The target is coenzyme PQQ synthesis protein D from Eubacteriales.

Target sequence: MKIKDTFQLVTVAGEHMVIPIGEQSVDFQAMITLNETGAFLWEKLQEEMSEEQLVYALTDVYEVGKEIAEEDVRKFLSILRRKNILES

Starting minibinder sequence: MDDLLKILEALAVMVRSFRRQRREDGVNIADFSRRMRLGGKEVELSVTLEFEEEDPNIEIFKVRSIVEIVEQ

Here is the predicted structure of the unmutated complex.
């Protein structure tokens, strides 16, 4: 799993904002923001990663249980996939 | 470039204000506006933010924006 090259994370004024680039889109536009943990997962997904690797990365850096990390990763990926942000 | 950064900065401030309004007032849609200088012209940026969904680590908003040149 890896984030598409058409999305970039930009941090401005304390907000981590996902910006689509290169394509236009129409507008209705959705704006997506991430907290610090979301930004961490986003940066890991700049390279090909498995769900298990993301869980280990989270538990290695944050004081969270494996089951909680698994749920957080699963929910995060589900949203990115539904919004077409992940490469298949 | 600098203009995009100004717009993004305004949006970041608006999002923070919208989160506060949602928390304190229970609203799920709000309008914001700000005057700024883009491309050498004074404009008014008007944005409507509507909450769509959130997960602990990600928030999604619907955004409609209009930029109008302010004539002097």

Every structure and binding effect here is a computed prediction, and none has been measured.

## Step 1: Leu5 and Asn57

Do the binder mutations Leu5→Ile and Asn57→Gln weaken or strengthen its association with the target? They are predicted to weaken it, so the starting sequence remains the working design.

In the binder's loop, Asn57 hydrogen-bonds to target Asn35 through both backbone and side chain. The longer glutamine keeps only the backbone bond and leaves target Thr37 for Gly38, Asp72 and Phe76. That is the likelier cost, since binder position 5 only grazes target Val12 either way.

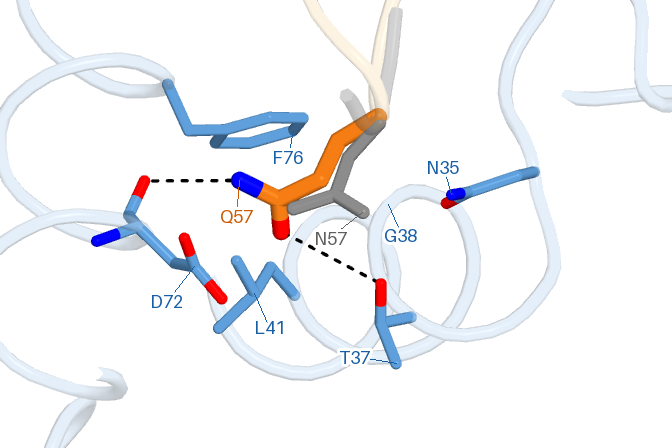
Asn57→Gln near target Asn35, Thr37 and Phe76, with the old side chain gray, the new one orange and target residues blue. In every panel, a dashed line is a polar contact in that particular model; a bond that most other predictions lack is treated as absent in the text.

## Step 2: Glu53 and Ile58

What do Glu53→Lys and Ile58→Leu do to affinity? The prediction shows no discernible effect, and neither is kept.

Binder Leu58 fills the same hydrophobic patch as isoleucine, formed by target Ile32, Leu34, Phe76 and Ile79. The lysine gives up a salt bridge to target Arg82, and the binder's helix loses contacts with target Met31 and Thr33. The contacts don't explain why these losses are tolerated.

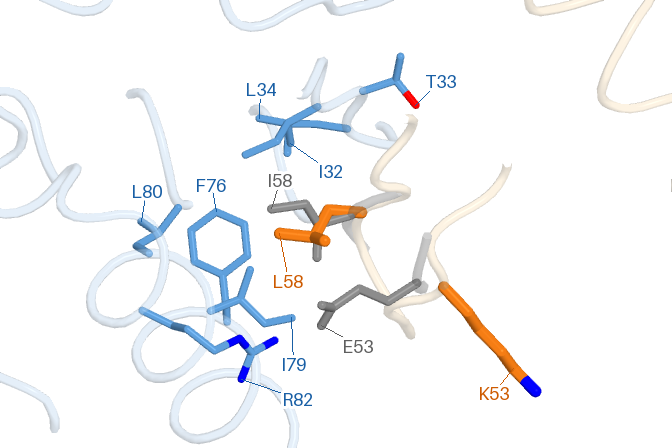
Ile58→Leu and Glu53→Lys with target Ile32, Leu34, Phe76, Ile79 and Arg82.

## Step 3: Phe51, Ile60 and Phe61

Would Phe51→Met, Ile60→Ala and Phe61→Leu make this binder worse or better? Worse, by prediction, so they are dropped.

The binder's third strand normally pairs with a target strand. Here it loses backbone bonds to target Met31 and Gln29, and the small alanine hardly reaches target Ile32 and Lys83. A loosened strand probably outweighs new helix contacts with target Val26 and Phe28. Binder position 51 has no lasting contact in either form.

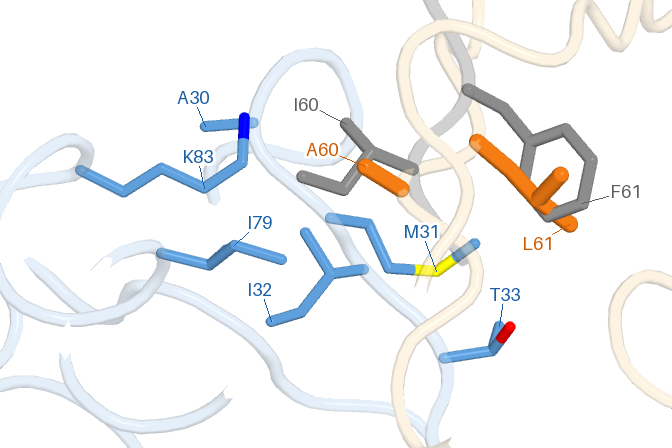
Ile60→Ala and Phe61→Leu beside target Met31, Ile32, Thr33 and Lys83.

## Step 4: Leu11 and Glu59

Do Leu11→Arg and Glu59→Asp affect binding? They seem to: predicted binding weakens sharply, and the working design stays.

Beforehand, binder Leu11 rests on target Met31, and binder Glu59 hydrogen-bonds to target Thr33. The variant cannot be placed reliably on the target, so its contacts are unknown. A charge against a greasy surface could be responsible, as could an acid too short to reach its partner.

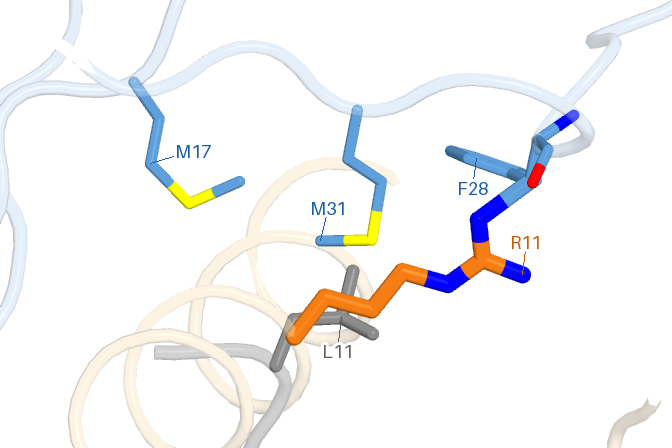
Leu11→Arg with target Met17, Phe28 and Met31.

## Step 5: Arg16, Glu53 and Ile60

After Arg16→Lys, Glu53→Ile and Ile60→Phe, does the binder attach better? No, it is modelled to attach about as before, and nothing is carried forward.

Salt bridges to target Glu15 and Arg82 disappear, though binder Lys16 still bonds to the backbone of target Ala13. The new isoleucine and phenylalanine both lie against target Ile79 and Lys83, with the ring also reaching Ile32 and Ile85. Added packing may offset the lost charge pairs.

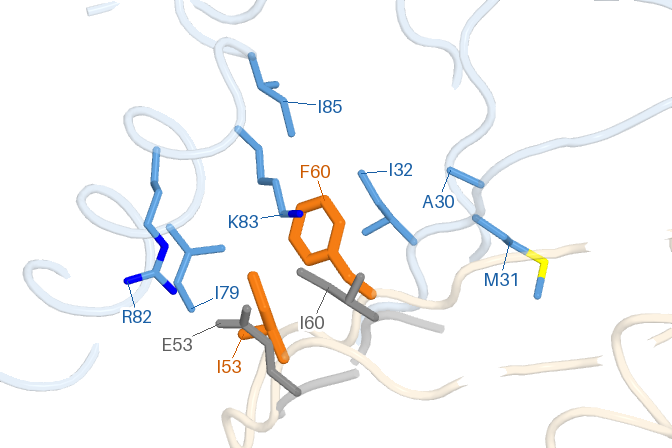
Ile60→Phe and Glu53→Ile near target Ile32, Ile79, Arg82, Lys83 and Ile85.

## Step 6: Leu8, Leu11 and Glu59

Do Leu8→Val, Leu11→Phe and Glu59→Tyr weaken or strengthen the association? They weaken it in the prediction and are set aside.

Binder Val8 still meets target Met17 and Ile19, while binder Phe11 keeps target Met31 and adds Phe28. The visible loss is the side-chain hydrogen bond from binder Glu59 to target Thr33, a plausible cause that this step doesn't isolate.

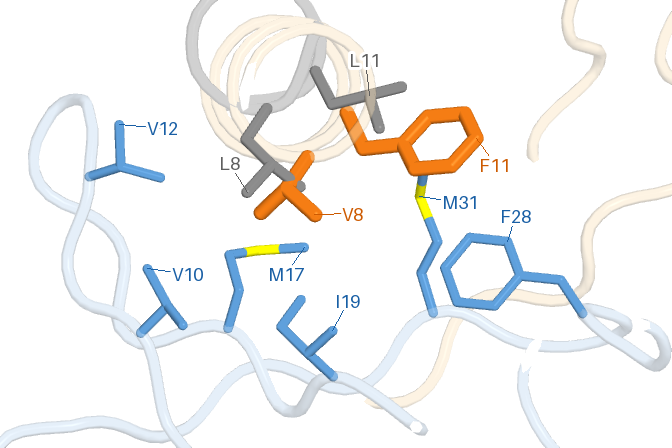
Leu8→Val and Leu11→Phe with target Met17, Ile19, Phe28 and Met31.

## Step 7: Asp55, Ile58 and Phe61

How do Asp55→Glu, Ile58→Glu and Phe61→Leu change affinity? Computed affinity falls steeply, so none is kept.

Binder Glu58 brings a charge to a hydrophobic patch, probably a costly mismatch, and retains only target Ile79. Binder positions 61 and 57 also lose their hydrogen bonds to target Met31 and Asn35. A new salt bridge from binder Glu55 to target Lys75 evidently cannot compensate.

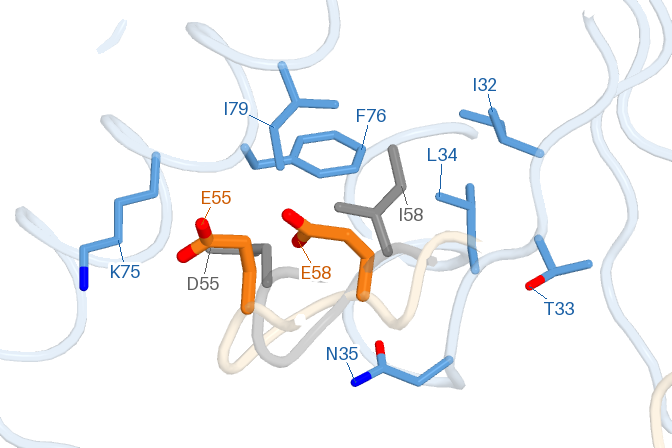
Ile58→Glu and Asp55→Glu among target Ile32, Leu34, Lys75, Phe76 and Ile79.

## Step 8: Val15, Glu59 and Phe61

Would Val15→Ser, Glu59→Ile and Phe61→Tyr make binding worse or better? The prediction is worse, leaving the working design unchanged.

Binder Tyr61 preserves the backbone bond to target Met31, but the small, polar serine only brushes that methionine. Target Thr33 loses its bonds to the side chains of binder Glu59 and Arg19. Thinner packing and lost polar contacts may both contribute.

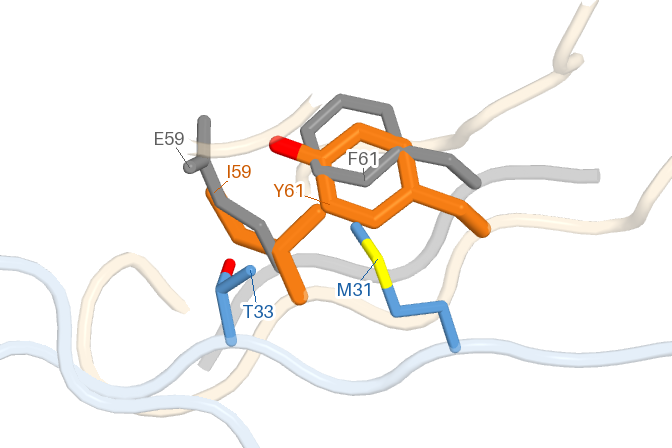
Phe61→Tyr and Glu59→Ile beside target Met31 and Thr33.

## Step 9: Leu11, Ala12 and Glu52

Do Leu11→Tyr, Ala12→Ser and Glu52→Arg affect binding? Apparently so: modelled binding weakens, and they are discarded.

Reversing the charge at binder position 52 removes its salt bridge to target Lys83, and the serine loses alanine's contact with target Met17. Either could outweigh the tyrosine's added packing against target Phe28.

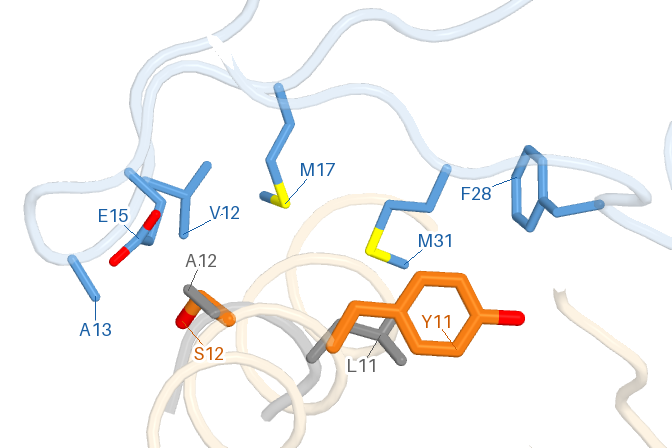
Ala12→Ser and Leu11→Tyr near target Glu15, Met17, Phe28 and Met31.

## Step 10: Glu59, Ile60 and Val63

With Glu59→His, Ile60→Val and Val63→Asn, does the binder attach better? No, it is expected to attach less well, so the working design stands.

The histidine keeps the hydrogen bonds to target Thr33, and the asparagine still meets target Gln29 and Met31. Binder Val60 loses target Lys83, while binder Leu8 and Ala12 slip off target Met17. These changes don't single out one mutation.

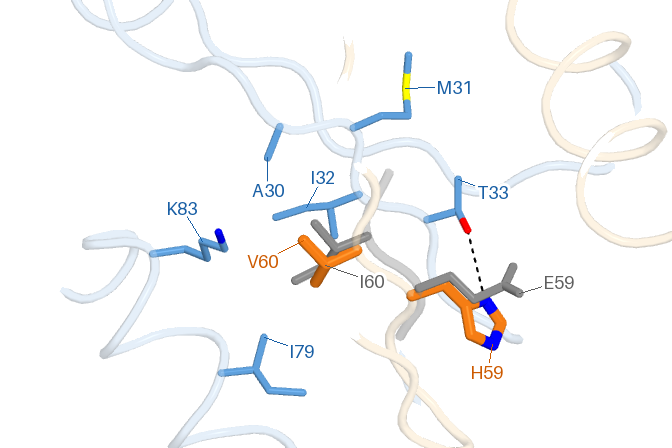
Ile60→Val and Glu59→His with target Ile32, Thr33 and Lys83.

## Step 11: Glu52, Glu59 and Val63

Do Glu52→Tyr, Glu59→His and Val63→Tyr weaken or strengthen the association? They are computed to weaken it and are not adopted.

Each position gives up a polar interaction: the salt bridge to target Lys83, the side-chain bond to target Thr33 and the backbone bond to target Gln29, respectively. Binder Tyr63 does lie along target Gln29, Ala30 and Met31, but its bulk may disturb the strand pairing.

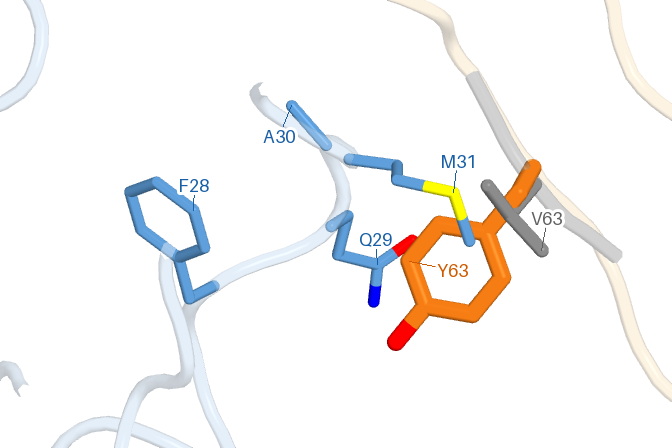
Val63→Tyr beside target Phe28, Gln29, Ala30 and Met31.

## Step 12: Arg19, Pro56 and Asn57

What is the effect of Arg19→Leu, Pro56→Gln and Asn57→Ser on affinity? Predicted affinity decreases greatly, and all three are dropped.

Neither mutated loop residue keeps a stable contact, so their hydrogen bonds to target Asn35 vanish. On the binder's helix, leucine cannot replace arginine's salt bridge to target Glu15 or its bond to Thr33. Losing both anchors together may explain the size of the drop.

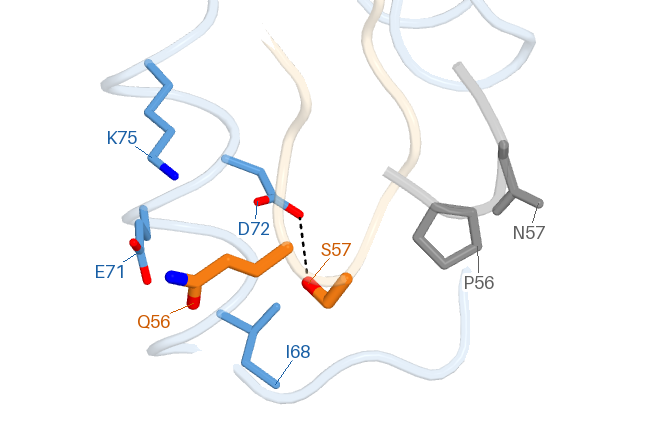
Asn57→Ser and Pro56→Gln near target Glu71, Asp72 and Lys75, with the old binder laid onto the new pose.

## Step 13: Glu52 and Pro56

Would Glu52→Asp and Pro56→Glu make this binder worse or better? Better, according to the prediction, and both enter the working design.

Binder Asp52 keeps the salt bridge to target Lys83. Binder Glu56 keeps the bond to target Asn35, which uses the binder's backbone and so needs no proline. Nearby, binder Glu53 now settles against target Lys83, and binder Ile60 against target Ile79. A closer fit to this target helix may be the benefit, though neither mutation can be credited alone.

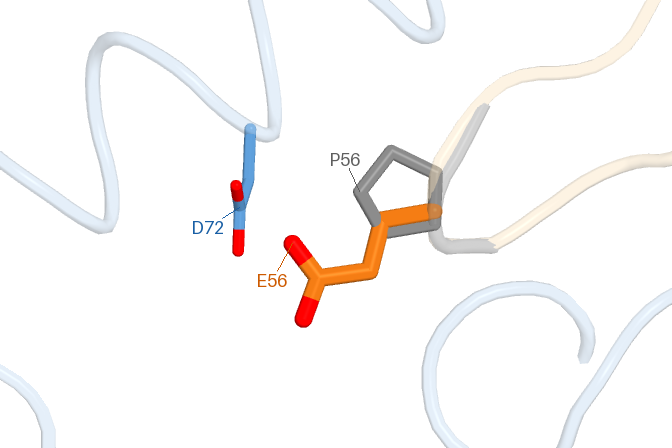
Pro56→Glu with target Asp72.

## Step 14: Leu8, Glu9 and Asp52

Do Leu8→Phe, Glu9→Gln and Asp52→Tyr affect binding? They seem to: it is predicted to weaken relative to the new working design, which stays.

As in step 11, tyrosine forfeits the salt bridge to target Lys83, and the packing just gained goes too. Binder Phe8 loses target Met17, while binder Gln9 still touches target Val12. The pattern suggests that an acid suits binder position 52.

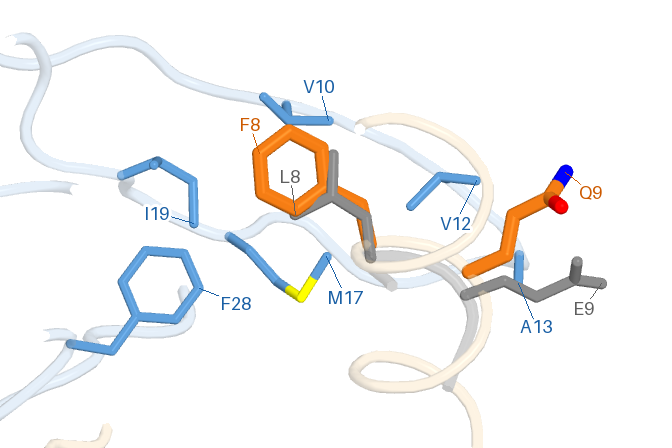
Leu8→Phe and Glu9→Gln near target Val10, Val12, Met17 and Ile19.

## Step 15: Glu9, Arg19 and Asn57

After Glu9→Trp, Arg19→Lys and Asn57→Gln, does the binder attach better? No, it is modelled to attach far less well, and none is retained.

The binder shifts on the target, and its Gln57 leaves target Asn35 for Lys75. Binder Lys19 still pairs with target Glu15, but binder Arg16 no longer does. The tryptophan's added contact with target Ala13 seems little compensation for a displaced loop.

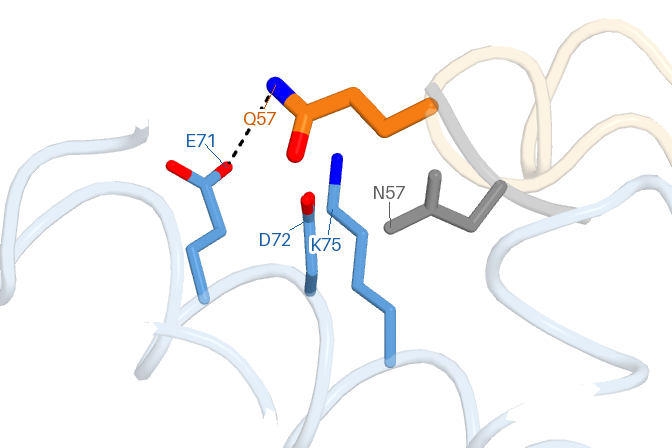
Asn57→Gln near target Glu71, Asp72 and Lys75, with the old binder overlaid on the new pose.

## Step 16: Val15, Phe51 and Ile60

Do Val15→Ile, Phe51→Met and Ile60→Val weaken or strengthen the association? They are predicted to strengthen it, and all three join the working design.

Binder position 15 moves its contact from target Met31 to Thr33, and binder position 60 trades target Ile79 for Ile32 while keeping Lys83. Binder Leu4 and Val63 gain packing against target Phe28 and Gln29, respectively, though binder Met51 makes no consistent contact. Both Phe51→Met and Ile60→Val appeared in earlier losing steps, so the gain may come from Val15→Ile or from the combination.

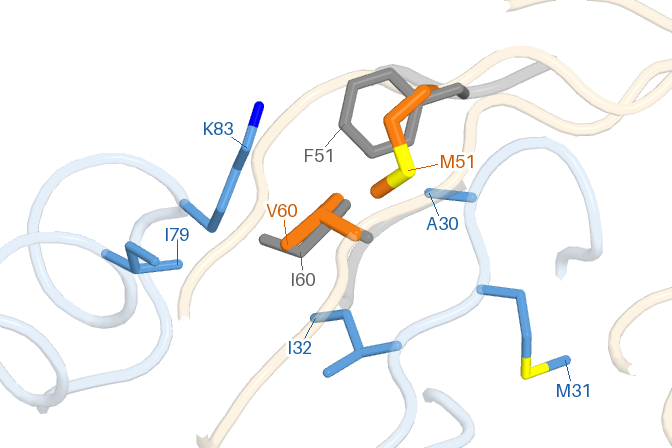
Ile60→Val and Phe51→Met with target Met31, Ile32, Ile79 and Lys83.

## Step 17: Glu54, Asp55 and Val63

How does affinity respond to Glu54→Phe, Asp55→Gly and Val63→Leu? Computed affinity drops a long way, so the working design is unchanged.

The binder moves, and its Leu63 backbone bonds to target Met31 instead of Gln29, suggesting that the paired strands have slipped. Glycine has no side chain to lay against target Lys75. Binder Arg16 also loses its salt bridge to target Glu15, and binder Arg19 its bond to target Thr33.

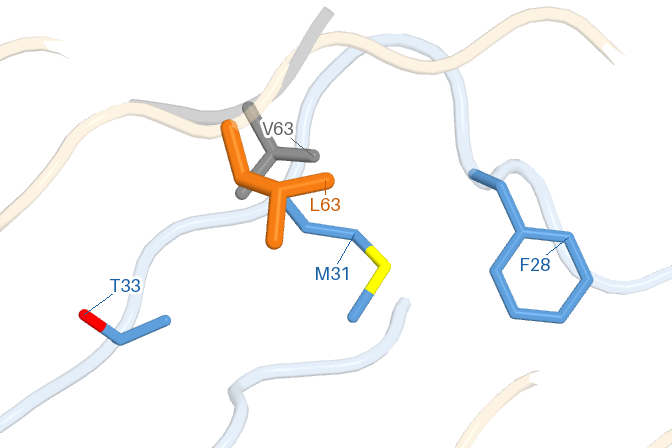
Val63→Leu near target Phe28, Met31 and Thr33, with the old binder laid onto the new pose.

## Step 18: Arg16, Glu53 and Glu59

Would Arg16→Tyr, Glu53→Gln and Glu59→His make binding worse or better? Much worse, by prediction, and they are left out.

The tyrosine loses arginine's bond to target Ala13 and its salt bridge to Glu15. The glutamine hydrogen-bonds to target Arg82 but cannot form salt bridges with it or Lys83, and the histidine keeps only the backbone bond to target Thr33. Replacing binder Glu53 was tolerated earlier, so the other mutations or the accumulated losses probably matter more.

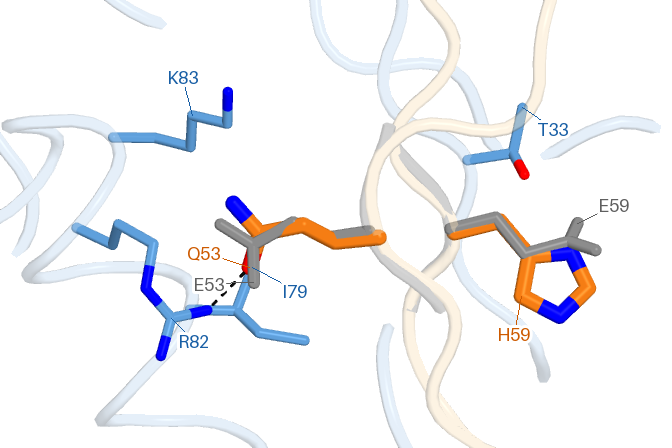
Glu53→Gln and Glu59→His with target Thr33, Ile79, Arg82 and Lys83.

## What this target wants

The best design is the one from step 16, carrying Val15→Ile, Phe51→Met, Glu52→Asp, Pro56→Glu and Ile60→Val. It is predicted to bind far better than the start, with a confidently modelled interface.

Final sequence: MDDLLKILEALAVMIRSFRRQRREDGVNIADFSRRMRLGGKEVELSVTLEMDEEDENIEVFKVRSIVEIVEQ

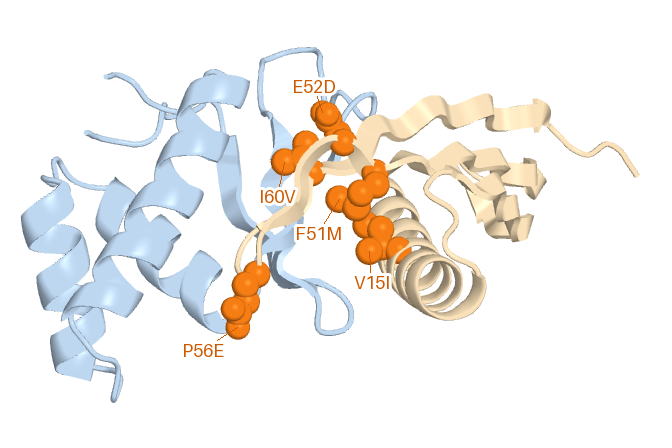
The final complex, with the target pale blue, the binder pale orange and side chains that differ from the start as orange spheres.

Because mutations always came in groups, preferences at single positions are inferences. The predictions favor a binder that pairs backbone to backbone with the target, its positions 57, 59, 61 and 63 meeting target Asn35, Thr33, Met31 and Gln29. Along that stretch they favor binder Asn57 and Glu59 for their side-chain hydrogen bonds, an aromatic ring at 61 and a compact valine at 63. Binder position 58 suits isoleucine or leucine against target Ile32, Leu34, Phe76 and Ile79, while binder position 60 accepts valine, isoleucine or phenylalanine, depending on the accompanying mutations.

On the binder's helix, the predictions favor nonpolar residues at 8, 11, 12 and 15, over the target surface around Val12, Ile19, Phe28 and Thr33. They also favor complementary charges on either side: binder Arg16 and Arg19 facing target Glu15, and an acid at binder position 52 facing target Lys83. Binder Glu53 appears more dispensable.

The predictions argue against putting a charge at binder position 11 or 58, removing the acid at 52, replacing Asn57 or Glu59, and gaining extra packing at the expense of the strand's hydrogen bonds.